# Design review of a minibinder against an Mth938-like protein

The target was an Mth938-like domain-containing protein from Alphaproteobacteria.

Target sequence: MRISELTWDGPPPIDGYGGGGFRLAGVFRPGGLLLTPAAAADWRVGAAPGEADFAPVIAEADAIDVLLVGMGTEIAFLDAGARSALEAAGIGVEVMSTGSACRTYNVLLSEGRRVAAALIAV

Starting binder sequence: GGYVDVISPYGAYRIEYDSPIRPSPRLLDKLAAATMTYDDPAEMARAFRAIVARETDPDDAEVLREIAPGYEQIFPIYAEEYRRRQ

A model of the two together, with the target as the first chain:
Amino acid sequence: MRISELTWDGPPPIDGYGGGGFRLAGVFRPGGLLLTPAAAADWRVGAAPGEADFAPVIAEADAIDVLLVGMGTEIAFLDAGARSALEAAGIGVEVMSTGSACRTYNVLLSEGRRVAAALIAV
Amino acid sequence: GGYVDVISPYGAYRIEYDSPIRPSPRLLDKLAAATMTYDDPAEMARAFRAIVARETDPDDAEVLREIAPGYEQIFPIYAEEYRRRQ
Repeated sequence: MRISELTWDGPPPIDGYGGGGFRLAGVFRPGGLLLTPAAAADWRVGAAPGEADFAPVIAEADAIDVLLVGMGTEIAFLDAGARSALEAAGIGVEVMSTGSACRTYNVLLSEGRRVAAALIAV
Repeated sequence: GGYVDVISPYGAYRIEYDSPIRPSPRLLDKLAAATMTYDDPAEMARAFRAIVARETDPDDAEVLREIAPGYEQIFPIYAEEYRRRQ
């Protein structure tokens, strides 16, 4: 059994979620969160995001292999048009609860994967 | 071997272990929640202990046995940082 400290070259991992927001590098950000290789940004969406809500992700498609979509406390379906547009841009799409998306994002980030996340707050 | 990553507001660590048994996605979700949804490392430790006590899948139970010493080394580090920030 061996323990090592993890480090990242780009955006930090999500180190907390809940209470209507997310913690990044120890700083709480209320509301939804969009994480791409270029930036962390507020994601201002309702419960049913559509294609336009993913425009910033699609703009960075060349740098993104997979997008994790956190749909809140429960599993929900992503709008078919949104999924199609993301897939047409060459981005793999994985839809799950927000908690699972945060944890999966951290795993993929630590593996050096080209991952983005679009997260509805819980 | 396998590994489990431990991420909290107080730091991020990887625990590597020798067994070839992989944790299930369900176990990984529980472990992540234990350190990502609490501010107080004492609550994190209680949550971890509850996961260990309640696990019924033999493979996940073996993974927990393999990683528990790593958590025991990490929680004091988190507690010291928590105390420093108060």

Every structure and binding outcome here was predicted by computation, and none was measured.

Round 1. Ala12Leu/Asp29Ser/Met36Leu ranked worse than the starting design. On the binder's second strand, Leu12 added packing against target Trp8 and Pro13. In its first helix, Leu36 traded target Ile14 for Asp15, while Ser29 hydrogen-bonded to target Arg103 but gave up the aspartate's salt bridge to it and hydrogen bond to Ser100. Losing the charge pair may have hurt, though no mutation was tested alone.

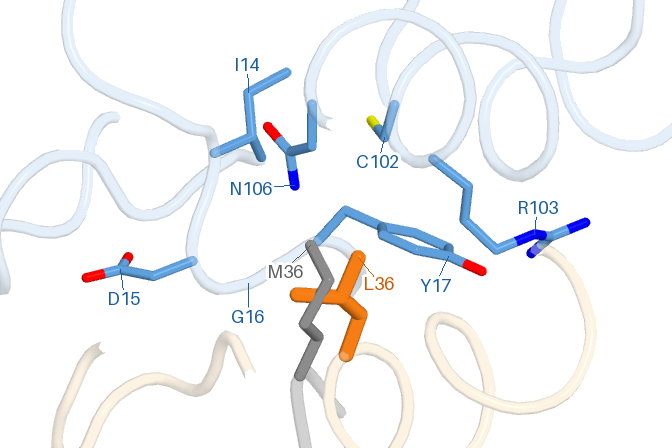
Met36Leu near target Ile14, Asp15 and Tyr17, with the old side chain gray, the new one orange and target residues blue. Only one of the repeated predictions is pictured each time, with dashes for its possible hydrogen bonds; some don't hold up in repeat predictions, and the text doesn't count them.

Round 2. Asp5His/Tyr13Leu left the ranking about the same, and the starting design remained the current lead. His5, on the binder's first strand, lay against target Leu6 as aspartate had. On the second strand, Leu13 kept the tyrosine's contacts with target Ile3 and Glu5, suggesting that an aromatic ring was dispensable there.

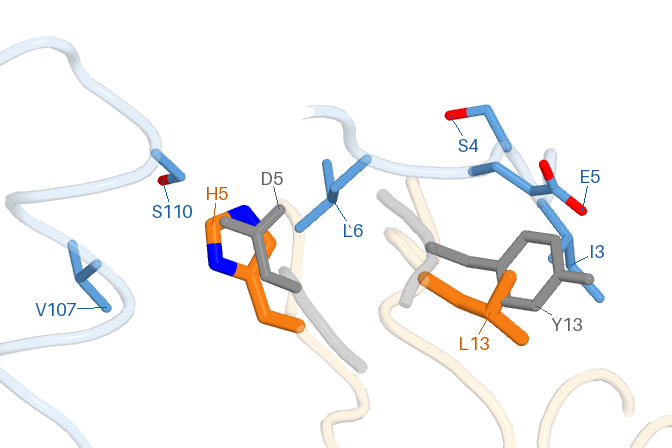
Tyr13Leu and Asp5His with target Ile3, Glu5, Leu6 and Ser110.

Round 3. Ala32Ser/Asp39Arg/Gly70Ala ranked about level with the current lead and was not kept. Binder Ser32 still touched target Arg103, and Ala70 in the third helix packed against target Met1 and Ile3, which glycine had only grazed. At loop position 39, a salt bridge to target Arg23 became a close approach of positive charges. Added packing and repulsion may have offset each other.

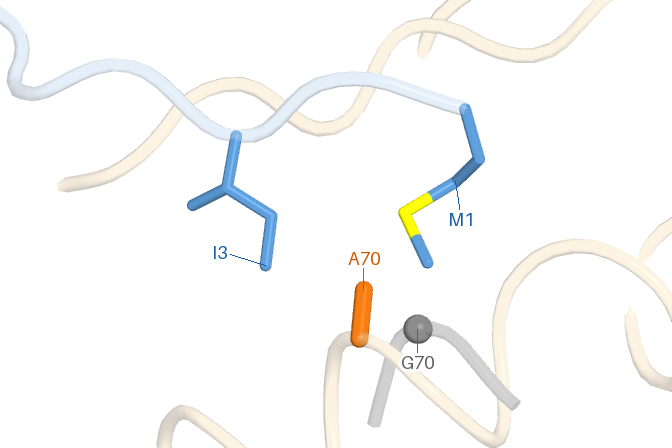
Gly70Ala beside target Met1 and Ile3.

Round 4. With Asp5Asn/Ile7Leu/Ile15Val, the design ranked worse. Binder Asn5 gained a hydrogen bond to target Ser110, and Val15 on the second strand reached target Ile3 as well as Met1. On the first strand, Leu7 kept target Asn106 but exchanged Asp15 for Pro13. Leucine branches farther from the backbone than isoleucine and may have fitted less well, though its effect was not isolated.

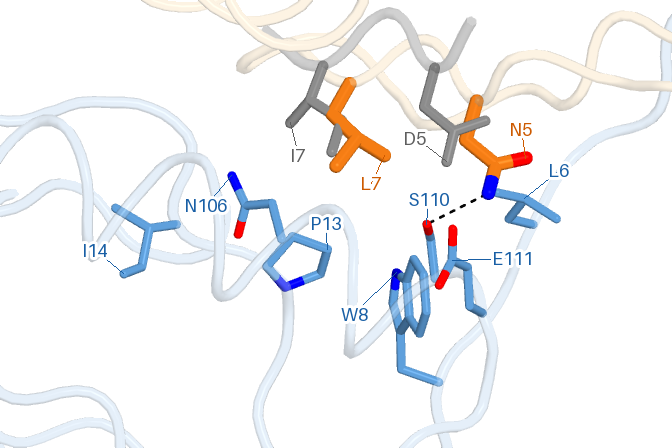
Ile7Leu and Asp5Asn among target Leu6, Pro13, Asn106 and Ser110.

Round 5. Tyr13Trp made no real difference to the ranking and was set aside. The larger ring retained target Ile3 and Glu5 and also touched Ser4. Together with the earlier leucine, this suggested that binder position 13 accepted various bulky side chains without rewarding extra size.

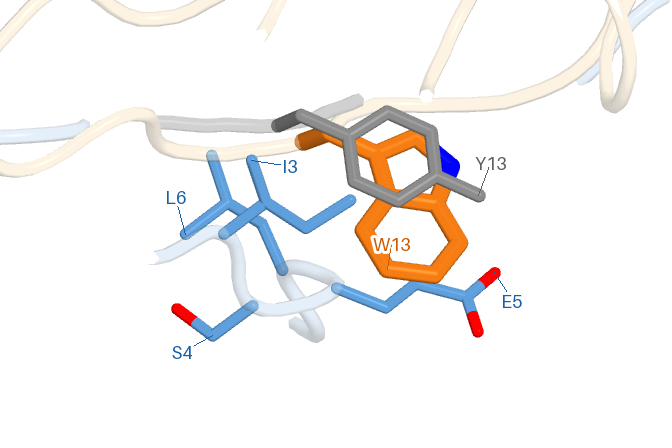
Tyr13Trp alongside target Ile3, Ser4 and Glu5.

Round 6. Val6Ala ranked better and became the current lead. Neither residue at this first-strand position held a lasting contact with the target. Nearby, binder Tyr3 gained a hydrogen bond to the backbone of target Ser110, binder Asp5 packed against that serine, and binder Ile7 reached target Pro13. The smaller side chain may have helped indirectly by letting the strand settle differently.

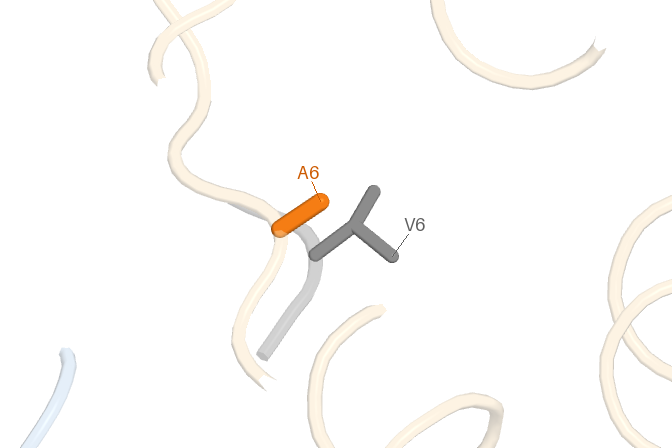
Val6Ala, with no target residue near enough to be drawn.

Round 7. Ala12Ser ranked worse than the new lead. Serine preserved the backbone hydrogen bond and packing with target Leu6 but lost alanine's contact with target Trp8. The bond from binder Tyr3 to target Ser110 also disappeared, as did packing of binder Leu28 against target Val107. In this setting, the hydroxyl may have lacked a partner to repay its removal from water.

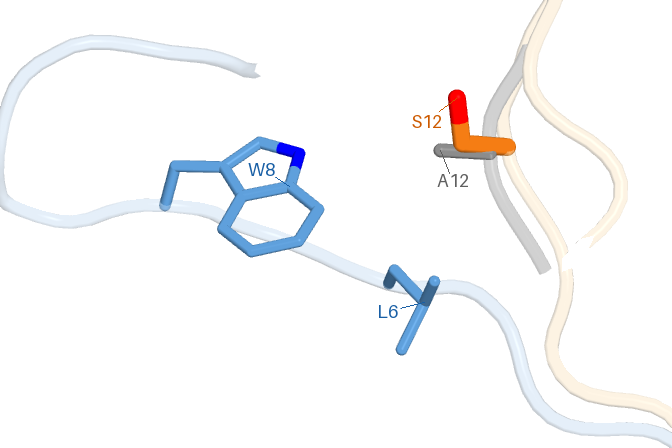
Ala12Ser next to target Leu6 and Trp8.

Round 8. Asp5Trp/Ile7His/Ile15Lys ranked far worse. Binder Trp5 still touched target Leu6 and Ser110 but lacked the aspartate's hydrogen bond, His7 lost target Asp15, and Lys15 shifted from target Met1 to Ile3. Replacing two nonpolar isoleucines with polar residues while adding a bulky ring plausibly disturbed both strands, but the cost could not be assigned to one mutation.

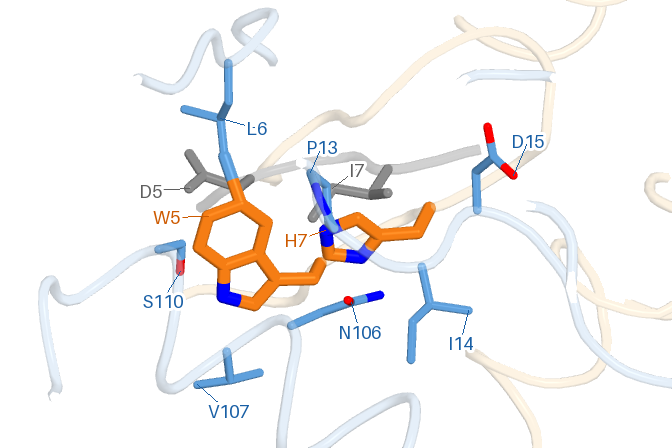
Ile7His and Asp5Trp with target Leu6, Pro13, Asp15, Asn106 and Ser110.

Round 9. On its own, Asp5Val ranked worse. Aspartate had packed against target Leu6 and Ser110 and hydrogen-bonded to the serine, whereas valine only brushed them. Its short, branched side chain apparently gave up a polar interaction without reaching far enough to replace it with nonpolar packing.

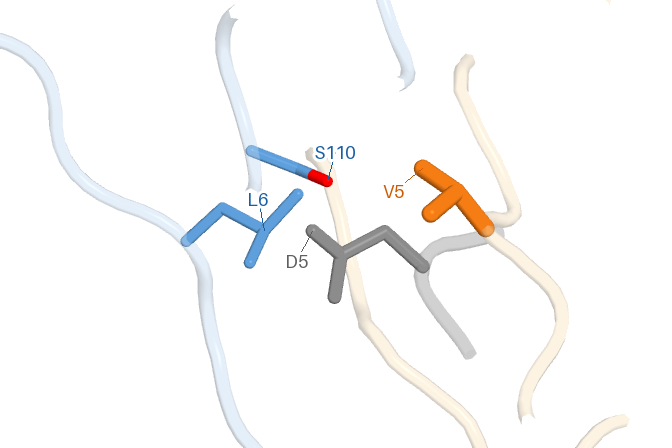
Asp5Val near target Leu6 and Ser110.

Round 10. The ranking was essentially unchanged by Ser8Val/Ala33Glu, and neither mutation was retained. Val8, on the binder's first strand, skimmed target Asp15 just as serine had. In the first helix, Ala33 had been at the edge of target Arg103, and glutamate formed no stable contact despite its complementary charge. Both positions seemed peripheral.

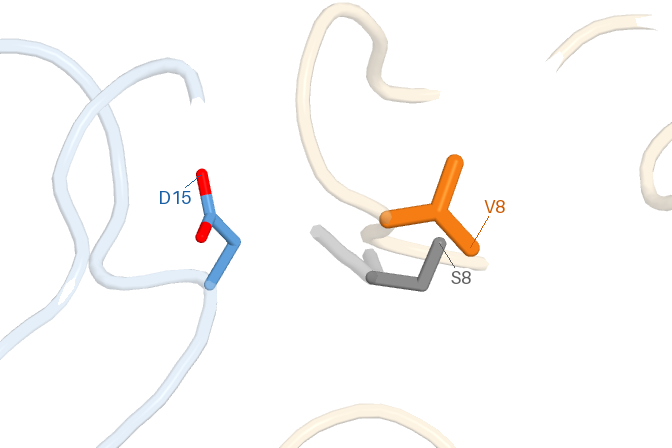
Ser8Val beside target Asp15.

Round 11. Asp5Leu ranked better and joined Val6Ala in the current lead. Leucine lost the hydrogen bond to target Ser110 but kept packing against Leu6 and Ser110, and extended to Asn106 and Val107 on the target helix. Binder Tyr3 and Arg14 also gained hydrogen bonds to target Glu111 and Ser110, respectively. Being longer than valine, leucine probably had the reach to fill this partly nonpolar patch.

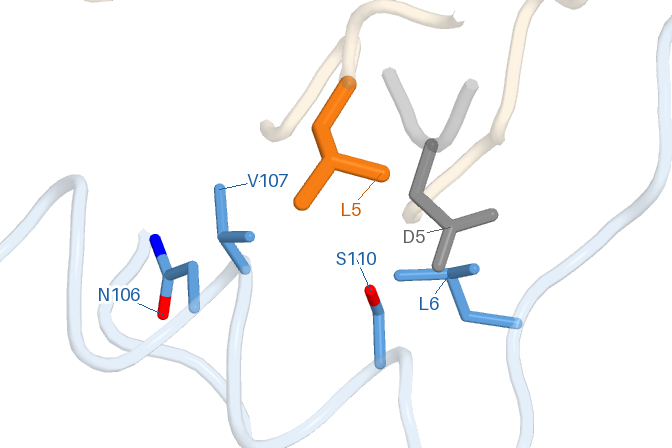
Asp5Leu among target Leu6, Asn106, Val107 and Ser110.

Round 12. Ala12Ser, now made alongside Leu5, ranked about the same as the current lead and was not adopted. Serine matched alanine's backbone hydrogen bond and packing with target Leu6. Unlike in round 7, alanine had no contact with target Trp8 to lose, which may explain why the penalty vanished.

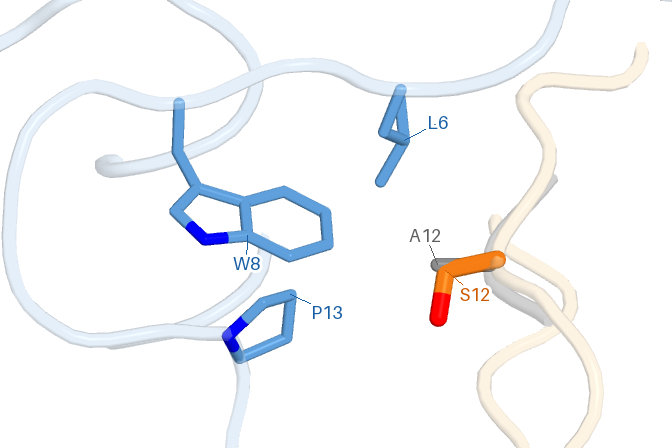
Ala12Ser with target Leu6, Trp8 and Pro13.

Round 13. Ala12Gly also ranked on a par with the current lead, so alanine stayed. Glycine lost the packing against target Leu6 but maintained the backbone hydrogen bond to it. Main-chain pairing seemed to matter more here than the methyl group.

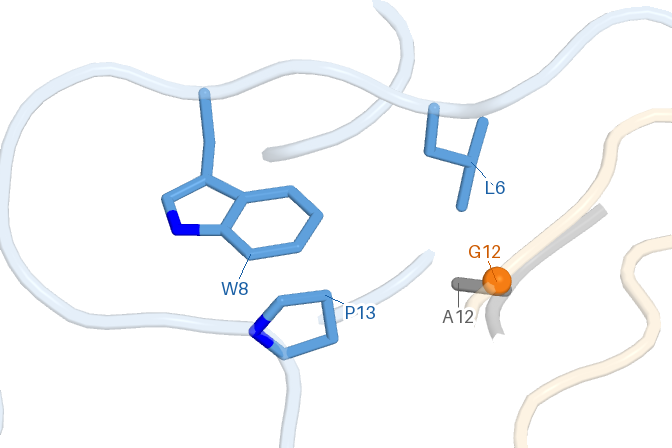
Ala12Gly near target Leu6, Trp8 and Pro13.

Round 14. The design carrying Pro9Tyr ranked worse. In the loop between the binder's strands, tyrosine lay against target Arg23 as proline had. However, binder Leu5 lost target Leu6 and Asn106, binder Tyr3 lost its bond to target Glu111, and binder Val4 and Ala6 came against target Val107. This suggested that the rigid proline had helped position the first strand.

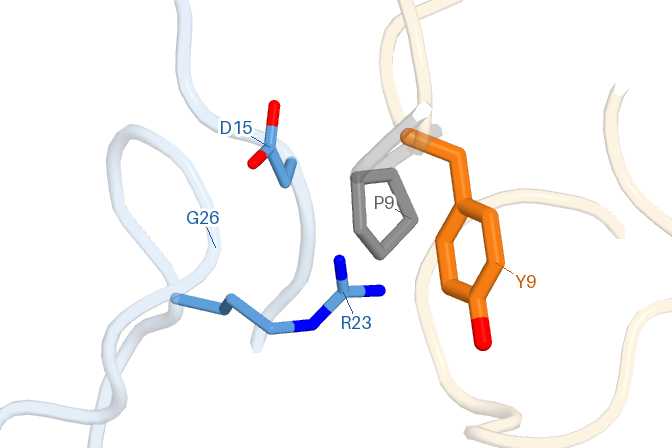
Pro9Tyr with target Asp15, Arg23 and Gly26.

Round 15. Ile7Arg ranked far worse. Isoleucine had nestled among target Pro13, Asp15 and Asn106, but the arginine variant could not be placed reliably, so no new contacts could explain the result. A long, charged side chain was probably hard to accommodate, even with an aspartate nearby.

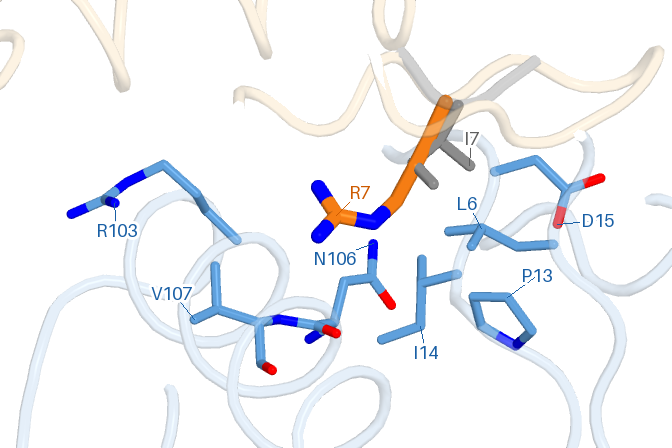
Ile7Arg with target Pro13, Asp15, Arg103 and Asn106.

Round 16. Ile7Val/Ala32Ser ranked better, and both mutations entered the current lead. Binder Val7 held on to target Asp15 while losing Pro13 and Asn106. Binder Ser32 packed against target Arg103, where alanine in the preceding lead had made no steady contact. Valine's compact, isoleucine-like branching may have suited the site, or the new helix contact may have helped. Neither was isolated, and Ala32Ser had also been part of the neutral round 3.

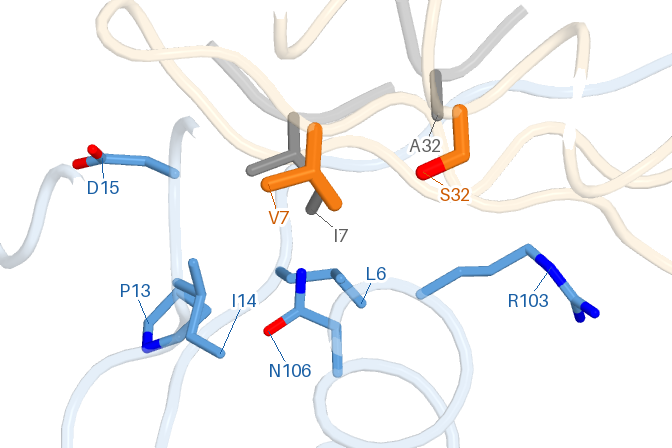
Ile7Val and Ala32Ser among target Pro13, Asp15, Arg103 and Asn106.

Round 17. With Ala12Ser/Arg22Glu/Thr35Val, the design ranked better, and all three were kept. Binder Ser12 retained the backbone bond to target Leu6 and the contact with Trp8, adding packing against Leu6 and a hydrogen bond to Trp8. Binder Val7 also picked up target Pro13 and Asn106. Binder positions 22, in a loop, and 35, in the first helix, had no persistent target contact before or after. A partner for the hydroxyl could explain why serine fared better this time, but indirect effects of the other mutations remained possible.

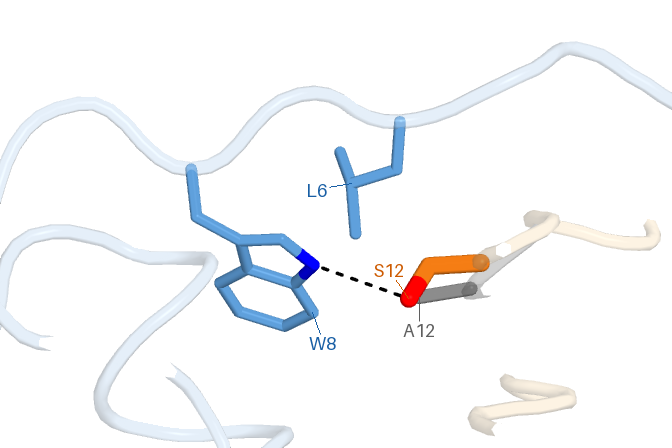
Ala12Ser beside target Leu6 and Trp8.

The round 17 design was the best overall. It carried Asp5Leu/Val6Ala/Ile7Val/Ala12Ser/Arg22Glu/Ala32Ser/Thr35Val, ranked far better than the start and had a confidently predicted interface.

Final binder sequence: GGYVLAVSPYGSYRIEYDSPIEPSPRLLDKLSAAVMTYDDPAEMARAFRAIVARETDPDDAEVLREIAPGYEQIFPIYAEEYRRRQ

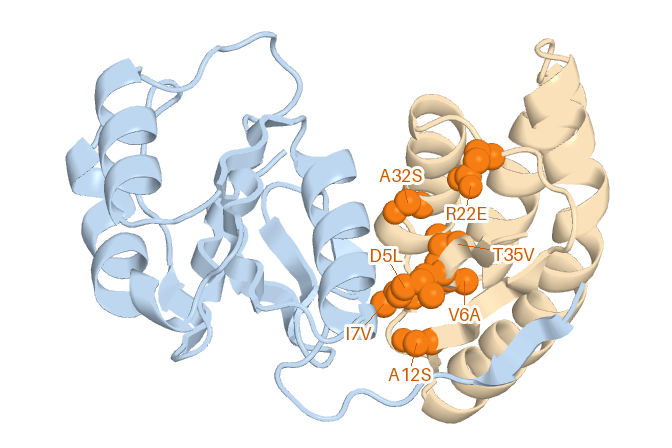
The final complex, with the target pale blue, the binder pale orange and side chains that differ from the start as orange spheres.

The predictions favored a binder that paired a strand with the target's N-terminal segment, through backbone hydrogen bonds from binder positions 12, 14 and 16 to target Leu6, Ser4 and Arg2. A small residue suited binder position 12, with serine appearing in an improved design only when it bonded to target Trp8, while position 13 tolerated different bulky residues. On the first strand, single mutations supported leucine at 5, reaching target Leu6 and Val107, and alanine at 6. Binder position 7 did best with valine or isoleucine against target Asp15, and loop position 9 with proline.

The favored design also retained binder Asp29 and Asp39 opposite target Arg103 and Arg23, and binder Tyr3 bonded to target Glu111. Binder Met36 lay along target Ile14 to Tyr17, binder Leu28 and Ser32 met target Arg103, and binder Ile15 and Ile74 covered target Ile3. None of these positions was tested singly.

The clearest things to avoid in the binder, by prediction, were arginine at 7, valine at 5 and tyrosine at 9. Leucine or histidine at 7, lysine at 15 and loss of the acid at 29 were also suspect, though they appeared only in combinations that ranked worse.